# Fitting a nanobody to a helical face of ribosomal protein bS20

How does a binder grip a helical surface where greasy side chains lie among charged and polar ones? Covering nonpolar atoms is favorable, but any polar group buried along the way gives up its water and needs a new partner. That is the problem posed by bS20, a small ribosomal subunit protein from a Magnetococcales bacterium.

The target sequence: MATHQQAKKRIRQTARITERNRAARSTMRSSIKALETAIEAGDKDKIGQTFTTAMANLHKAASKGLIKKETASRKISRLSARVKGLSA

The starting nanobody (VHH): QVQLVESGGGLVQPGGSLRLSCAASGFTLSFMIIGWYRQAPGKQRELVARFYGGVYANYADSVKGRFTISGDNAKNTVYLQMNSLKPEDTAVYYCNARPTGYTGDDDGEDYWGQGTQVTVSS

The predicted pose of the binder on its target:
Amino acid sequence: MATHQQAKKRIRQTARITERNRAARSTMRSSIKALETAIEAGDKDKIGQTFTTAMANLHKAASKGLIKKETASRKISRLSARVKGLSA
Amino acid sequence: QVQLVESGGGLVQPGGSLRLSCAASGFTLSFMIIGWYRQAPGKQRELVARFYGGVYANYADSVKGRFTISGDNAKNTVYLQMNSLKPEDTAVYYCNARPTGYTGDDDGEDYWGQGTQVTVSS
Repeated sequence: MATHQQAKKRIRQTARITERNRAARSTMRSSIKALETAIEAGDKDKIGQTFTTAMANLHKAASKGLIKKETASRKISRLSARVKGLSA
Repeated sequence: QVQLVESGGGLVQPGGSLRLSCAASGFTLSFMIIGWYRQAPGKQRELVARFYGGVYANYADSVKGRFTISGDNAKNTVYLQMNSLKPEDTAVYYCNARPTGYTGDDDGEDYWGQGTQVTVSS
């Protein structure tokens, strides 16, 4: 049974982790949307920048357990194939 | 310690070919934006080619069709294959790596190599 002081410490720690995880998911989803927008606009520099960011964020999210590894792998593969076809 | 080391420069005749290498130590290149830049005497450094996430390549108009960027993740190395070289390609070529992307989550400074000289004599 945790003491009162140990329980307070856990509450503060859980709140920090929950907020960090929420921010990381939001960052991941935003980076994928930014890539999709850049592809639609045909902006070659933005495509490259947003692609690299989206890949990094998908890998980070999978390593933190925010998404399943298989889900991250499918997204990475699909986005990579799409972007590779756009190389000039 | 983080380092980028360029190699493969030299003296070639017009129409010749060279392959430049950019080897990384201290970090992994596969999730970075890699750039090749060049600077001729008395001129500003200019972007030649960029390689995103080991998949997507973008080239300056002046080198498109002649230069090809590629990577070998096992060797932590990025290559610039330069064909049909012209005297105008004479410059010091630099490799650049940006370890962070769009998010700003890790906006560390760019990493630069020391440069490798390419001379195309007419």

Every structure and binding outcome here is a computational prediction, and none comes from an assay. Each variant is made from the best design so far, called the template, and compared with it. Changes are always in the binder, and numbering is sequential along each chain, with no antibody scheme.

## Y52->D and V55->I

What happens when CDR2 takes both Y52->D and V55->I? The variant underperforms badly in silico, with no reliable pose. In the template, Y52 hydrogen-bonds to target D45 and rests against G48 and Q49, while binder V55 meets target F51 and K84. An aspartate might repel D45, but the effects of the two changes cannot be separated.

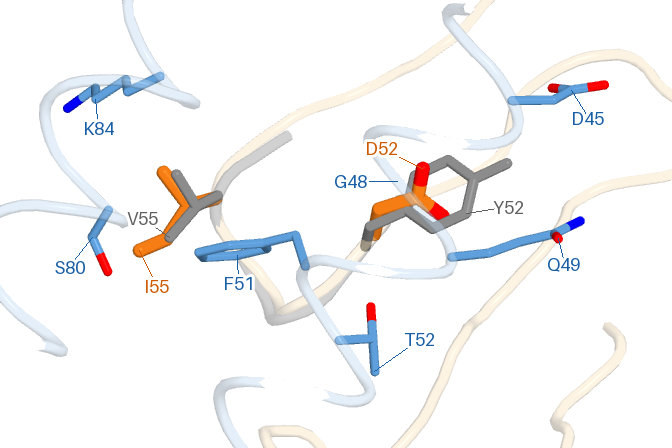
Y52->D and V55->I laid onto the template's pose, with old side chains gray, new ones orange, and target residues including D45, F51 and K84 blue. Here and below, any dashes link polar atoms that lie close in one sampled model; the text follows the consensus of the predictions, so the two can differ.

## Y52->T

How does Y52->T fare alone? It too underperforms by a wide margin and cannot be placed confidently. Threonine retains a hydroxyl, but it probably cannot cover target G48 and Q49 as the ring does. A glycine in a helix leaves a flat patch that suits an aromatic face.

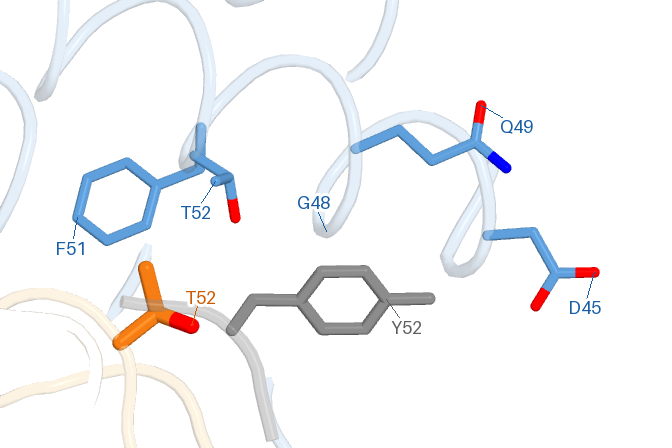
Y52->T beside target D45, G48 and Q49.

## M32->Y

What does M32->Y do in CDR1? The variant underperforms the template. Both side chains only graze target T52. Elsewhere, binder G53 gains a backbone hydrogen bond to that threonine, and binder Y59 loses its packing against target A88. These small shifts do not clearly explain the decline.

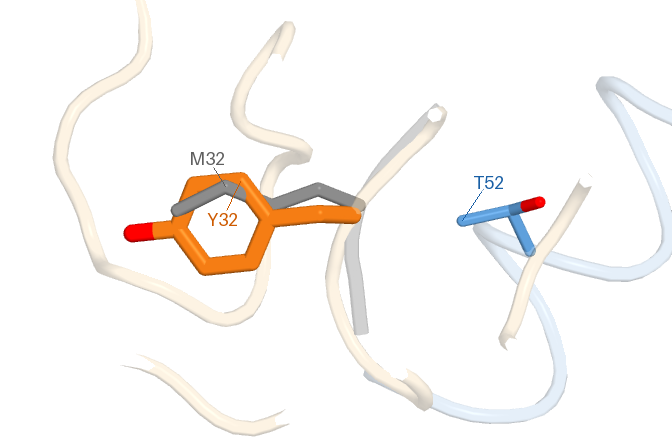
M32->Y near target T52.

## D105->Q

Does removing a CDR3 charge with D105->Q matter? The result is about level in silico, so the template stays. Aspartate only brushes target K60, and glutamine finds no lasting partner. Binder Y56 picks up target K44 and binder Y102 gains a backbone hydrogen bond to target N57, without evident benefit.

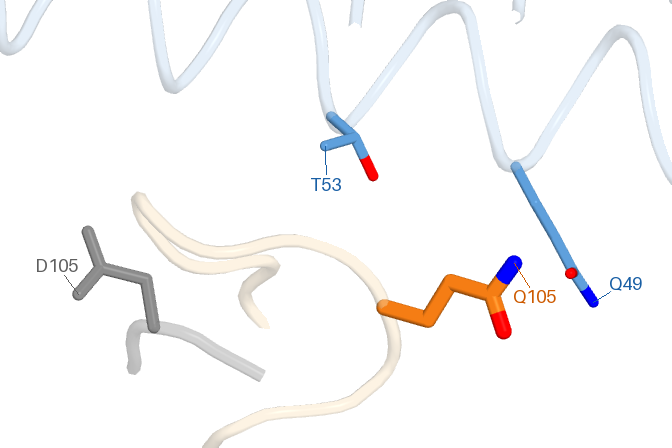
D105->Q near target Q49 and T53, with the old binder laid onto the new pose.

## G53->M

What if G53->M gives this CDR2 position a side chain? The variant underperforms heavily. Glycine lightly touches target F51 and T52, whereas methionine leaves no trustworthy pose to inspect. This particular side chain may sit poorly in the loop as it stands, but the contacts do not say why.

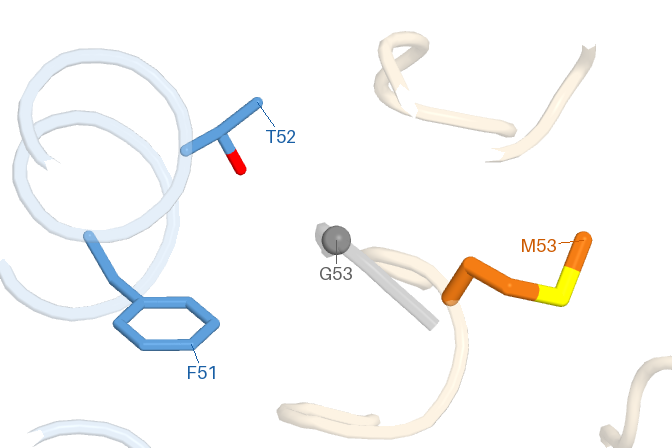
G53->M laid onto the template's pose beside target F51 and T52.

## G53->D and Y102->F

And G53->D together with Y102->F in CDR3? This pair also greatly underperforms, and its placement is uncertain. In the template, G53 skims target F51 and T52, and binder Y102 skims target Q49 and T53. A carboxylate beside a phenylalanine could be costly to strip of water, though either change may contribute.

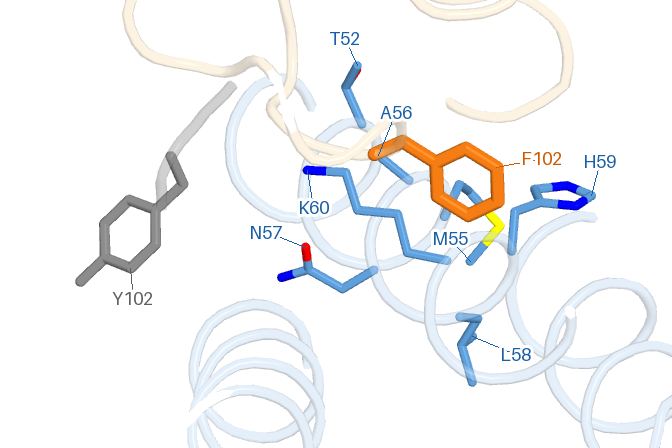
Y102->F laid onto the template's pose, with target residues including M55, A56 and H59.

## F31->M

What comes of trading a CDR1 ring for a flexible chain with F31->M? The variant roughly matches the template and is not kept. Phenylalanine leans on target H59, and methionine on target A56 instead. Binder Y56 gains target K44 while binder Y59 loses target A88. The ring at position 31 appears replaceable.

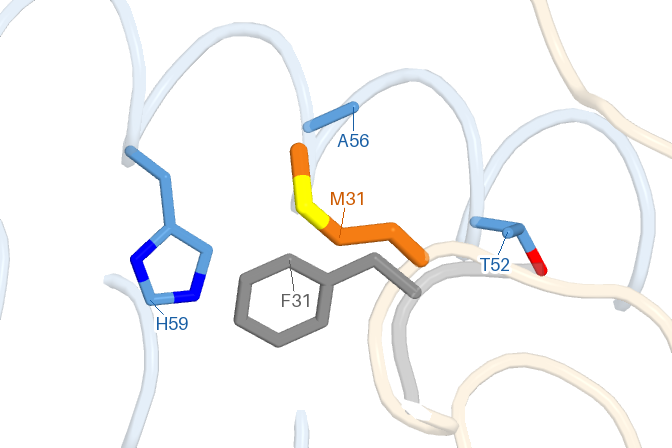
F31->M with target T52, A56 and H59.

## Y56->F and N58->G

How does CDR2 respond to Y56->F with N58->G? The variant underperforms in silico and has no dependable pose. The template's Y56 lies against target I47, G48, V83, L86 and S87, and its N58 hydrogen-bonds to target D45. Phenylalanine preserves the ring, while glycine removes a side chain and may loosen the loop, but neither is tested alone.

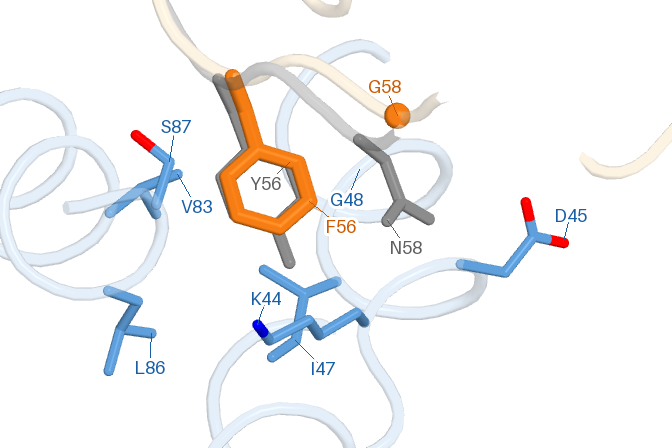
Y56->F and N58->G among target residues including D45, I47, V83 and L86.

## Y52->Q and A57->Y

Suppose one CDR2 tyrosine goes and another arrives, through Y52->Q and A57->Y? The combination underperforms severely, with no convincing pose. Glutamine lacks the ring that covers target G48 and Q49. Binder A57 holds target S87 through a backbone hydrogen bond, which needs no large side chain. Losing Y52 may be enough to explain the outcome.

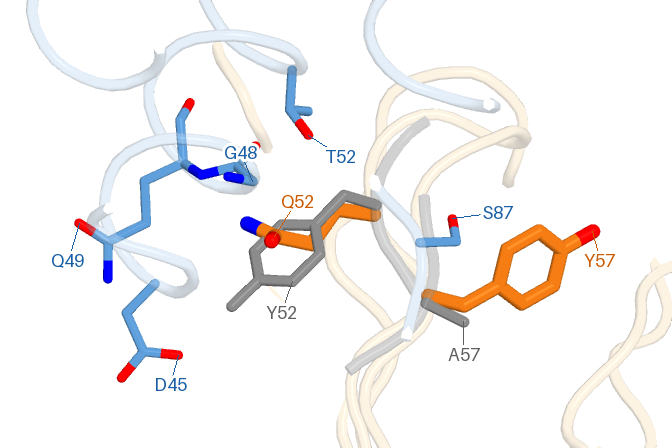
Y52->Q and A57->Y laid onto the template's pose near target D45, G48, Q49 and S87.

## G53->V and Y56->L

What about two branched aliphatic residues, G53->V and Y56->L? Together they underperform by a long way, and the pose becomes unreliable. Leucine may cover less of the target patch around I47, V83 and L86 than tyrosine does. Valine, branching close to the backbone, may strain the loop near target F51. Either could be responsible.

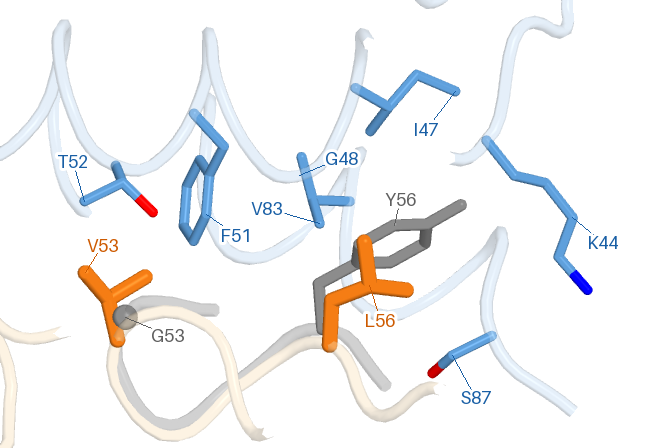
G53->V and Y56->L with target residues including I47, F51, T52 and V83.

## Y52->V

Where does the nonpolar change Y52->V lead? It strongly underperforms in silico. The tyrosine's contacts with target D45, G48 and Q49 give way to an unsettled pose. Threonine and valine have similar shapes and similar outcomes, which suggests that a small side chain falls short here whatever its polarity.

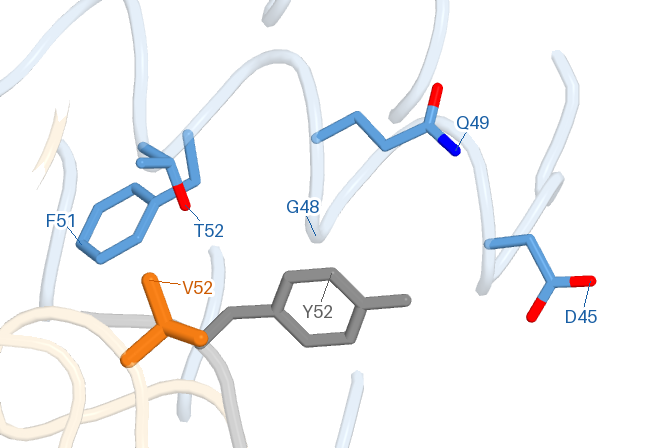
Y52->V facing target D45, G48 and Q49.

## N58->L and D105->N

What follows from N58->L in CDR2 with D105->N in CDR3? This variant outperforms the starting design and becomes the template. Position 58 exchanges its hydrogen bond to target D45 for packing against K44, D45 and A88. Position 105 loses its faint touch on target K60.

An exposed hydrogen bond competes with water, so covering the carbon portions of charged side chains may be worth more. Leucine is a plausible contributor, but the gain belongs to the pair.

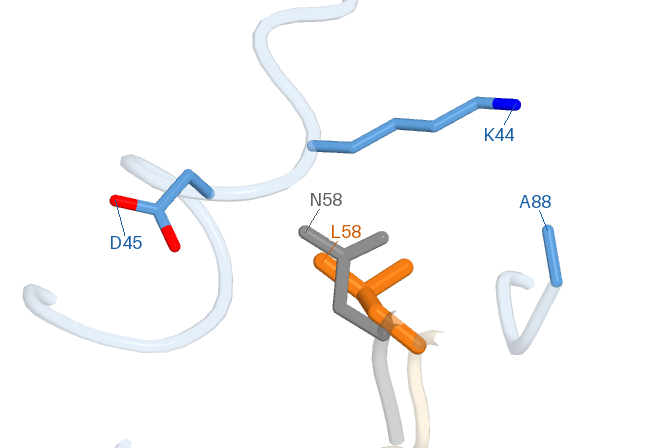
N58->L with target K44, D45 and A88.

## Y52->R

How does a long, positive side chain do, with Y52->R? It underperforms the new template drastically. Tyrosine here lies against target G48 and Q49, while the arginine variant has no credible pose. Although target D45 is nearby, length and opposite charge apparently cannot stand in for the ring.

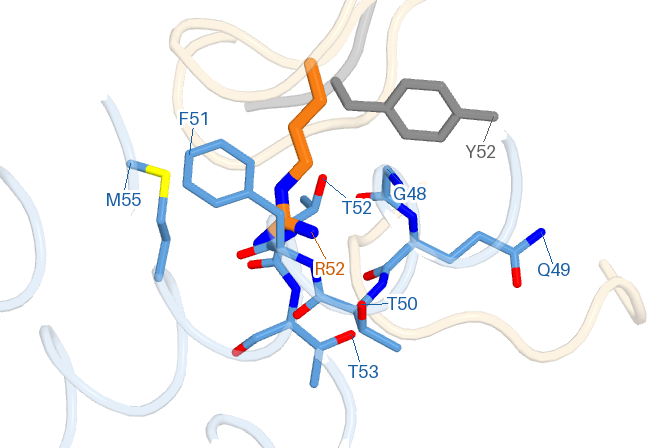
Y52->R laid onto the template's pose, with target residues including G48, Q49 and T52.

## Y59->S

What is the effect of shrinking another CDR2 tyrosine through Y59->S? The variant outperforms in silico, and the change is carried forward. Tyrosine presses against target A88, the last residue of the chain, whereas serine makes only light contact. Reduced packing does not itself explain a gain, though a smaller residue may let the two backbones settle together.

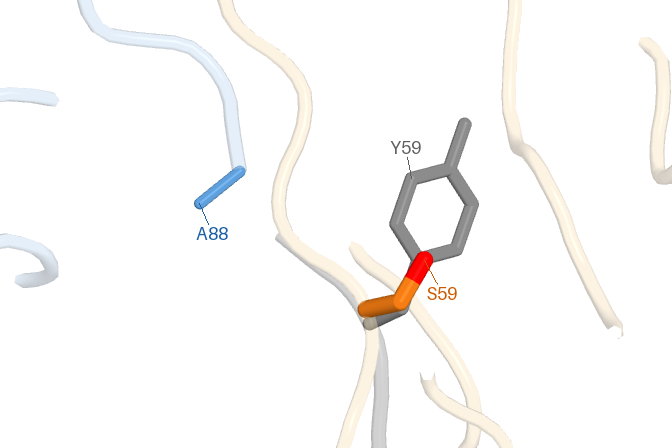
Y59->S next to target A88.

## Y56->F and A57->G

What if Y56->F and A57->G trim a hydroxyl and a methyl from CDR2? Performance is essentially unchanged, and the template stands. Phenylalanine loses the hydrogen bond to the backbone of target K44 but keeps all of tyrosine's packing. Glycine preserves alanine's backbone hydrogen bonds to target S87 and A88. A close approach of like charges, binder K64 and target K44, also disappears. The ring at position 56 seems to matter more than its hydroxyl.

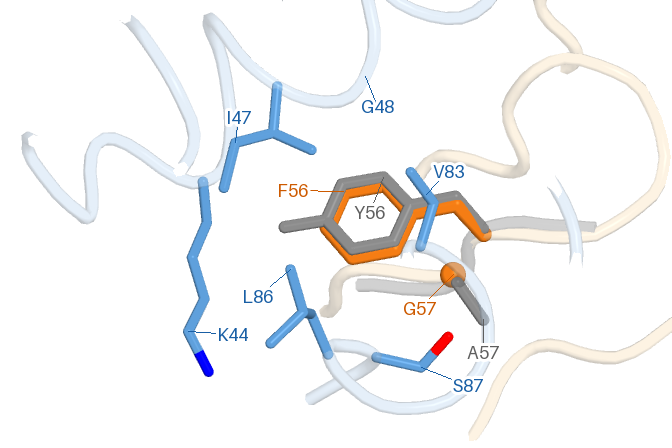
Y56->F and A57->G with target K44, I47, G48, V83, L86 and S87.

## G101->A

Does adding a methyl to CDR3 with G101->A make a difference? The variant performs on a par with the template and is set aside. Glycine grazes target T53 and A56, and alanine has no persistent contact, so this position probably contributes little directly.

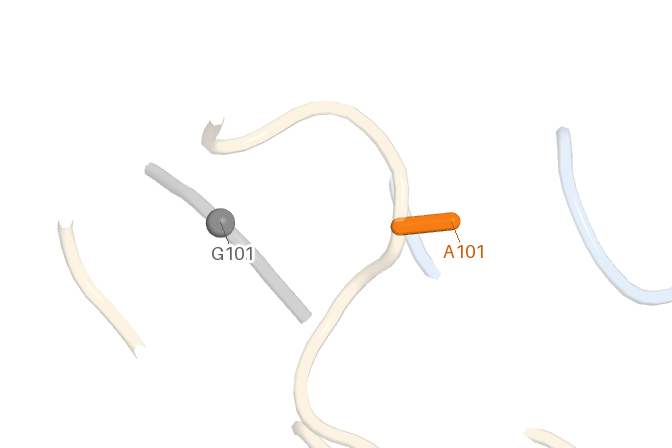
G101->A, with no target residue close enough to be drawn.

## G53->L

And how does CDR2 take G53->L? The variant outperforms the template in silico and replaces it. Glycine's backbone hydrogen bond to target T52 gives way to leucine packing against F51, T52 and M55. Binder Y102 gains target M55 and H59, binder F31 loses target A56 and H59, and binder Y52 loses a hydrogen bond to target D45.

Covering this largely nonpolar patch plausibly outweighs those losses. Leucine may fit where methionine, aspartate and valine do not, but those were tried on the starting design, the last two with a second change, so context may matter as much as shape.

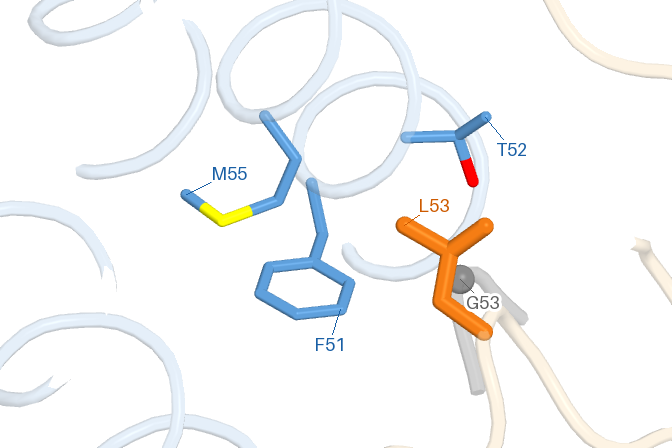
G53->L with target F51, T52 and M55.

## The design with G53->L, N58->L, Y59->S and D105->N

The best design overall carries these four changes: QVQLVESGGGLVQPGGSLRLSCAASGFTLSFMIIGWYRQAPGKQRELVARFYLGVYALSADSVKGRFTISGDNAKNTVYLQMNSLKPEDTAVYYCNARPTGYTGNDDGEDYWGQGTQVTVSS

It far outperforms the starting nanobody in silico, and its interface is predicted with confidence.

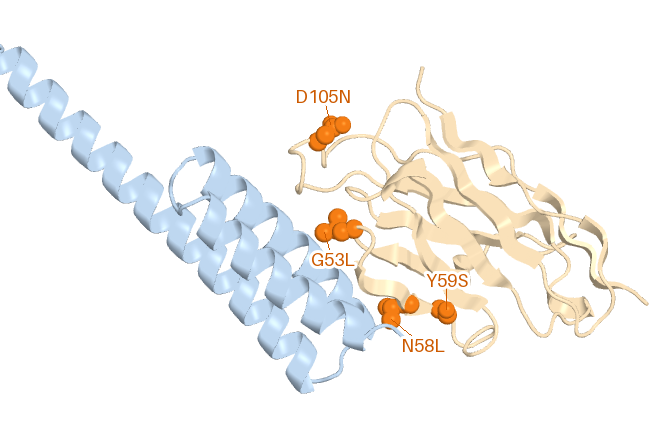
The whole final complex, with the target pale blue, the binder pale orange, and side chains that differ from the start as orange spheres.

So what does this target want from a binder? The predictions favor an interface carried by CDR2, with tyrosine at position 52 over target G48 and an aromatic ring at position 56 against target I47, V83 and L86. Around these they favor aliphatic packing: binder L53 on target F51 and M55, binder V55 on target F51, S80 and K84, and binder L58 on target K44.

Small residues suit binder positions 57 and 59, whose backbones hydrogen-bond to the target's tail. Outside CDR2, binder I33 and T100 meet target T52, and binder Y102 covers target M55, A56 and H59, while binder positions 31, 101 and 105 tolerate the changes tried.

The predictions disfavor every variant that replaces binder Y52, as well as tyrosine at 32 and methionine at 53. They also warn against aspartate or valine at 53, leucine at 56 and glycine at 58, though each of these is seen only alongside another change.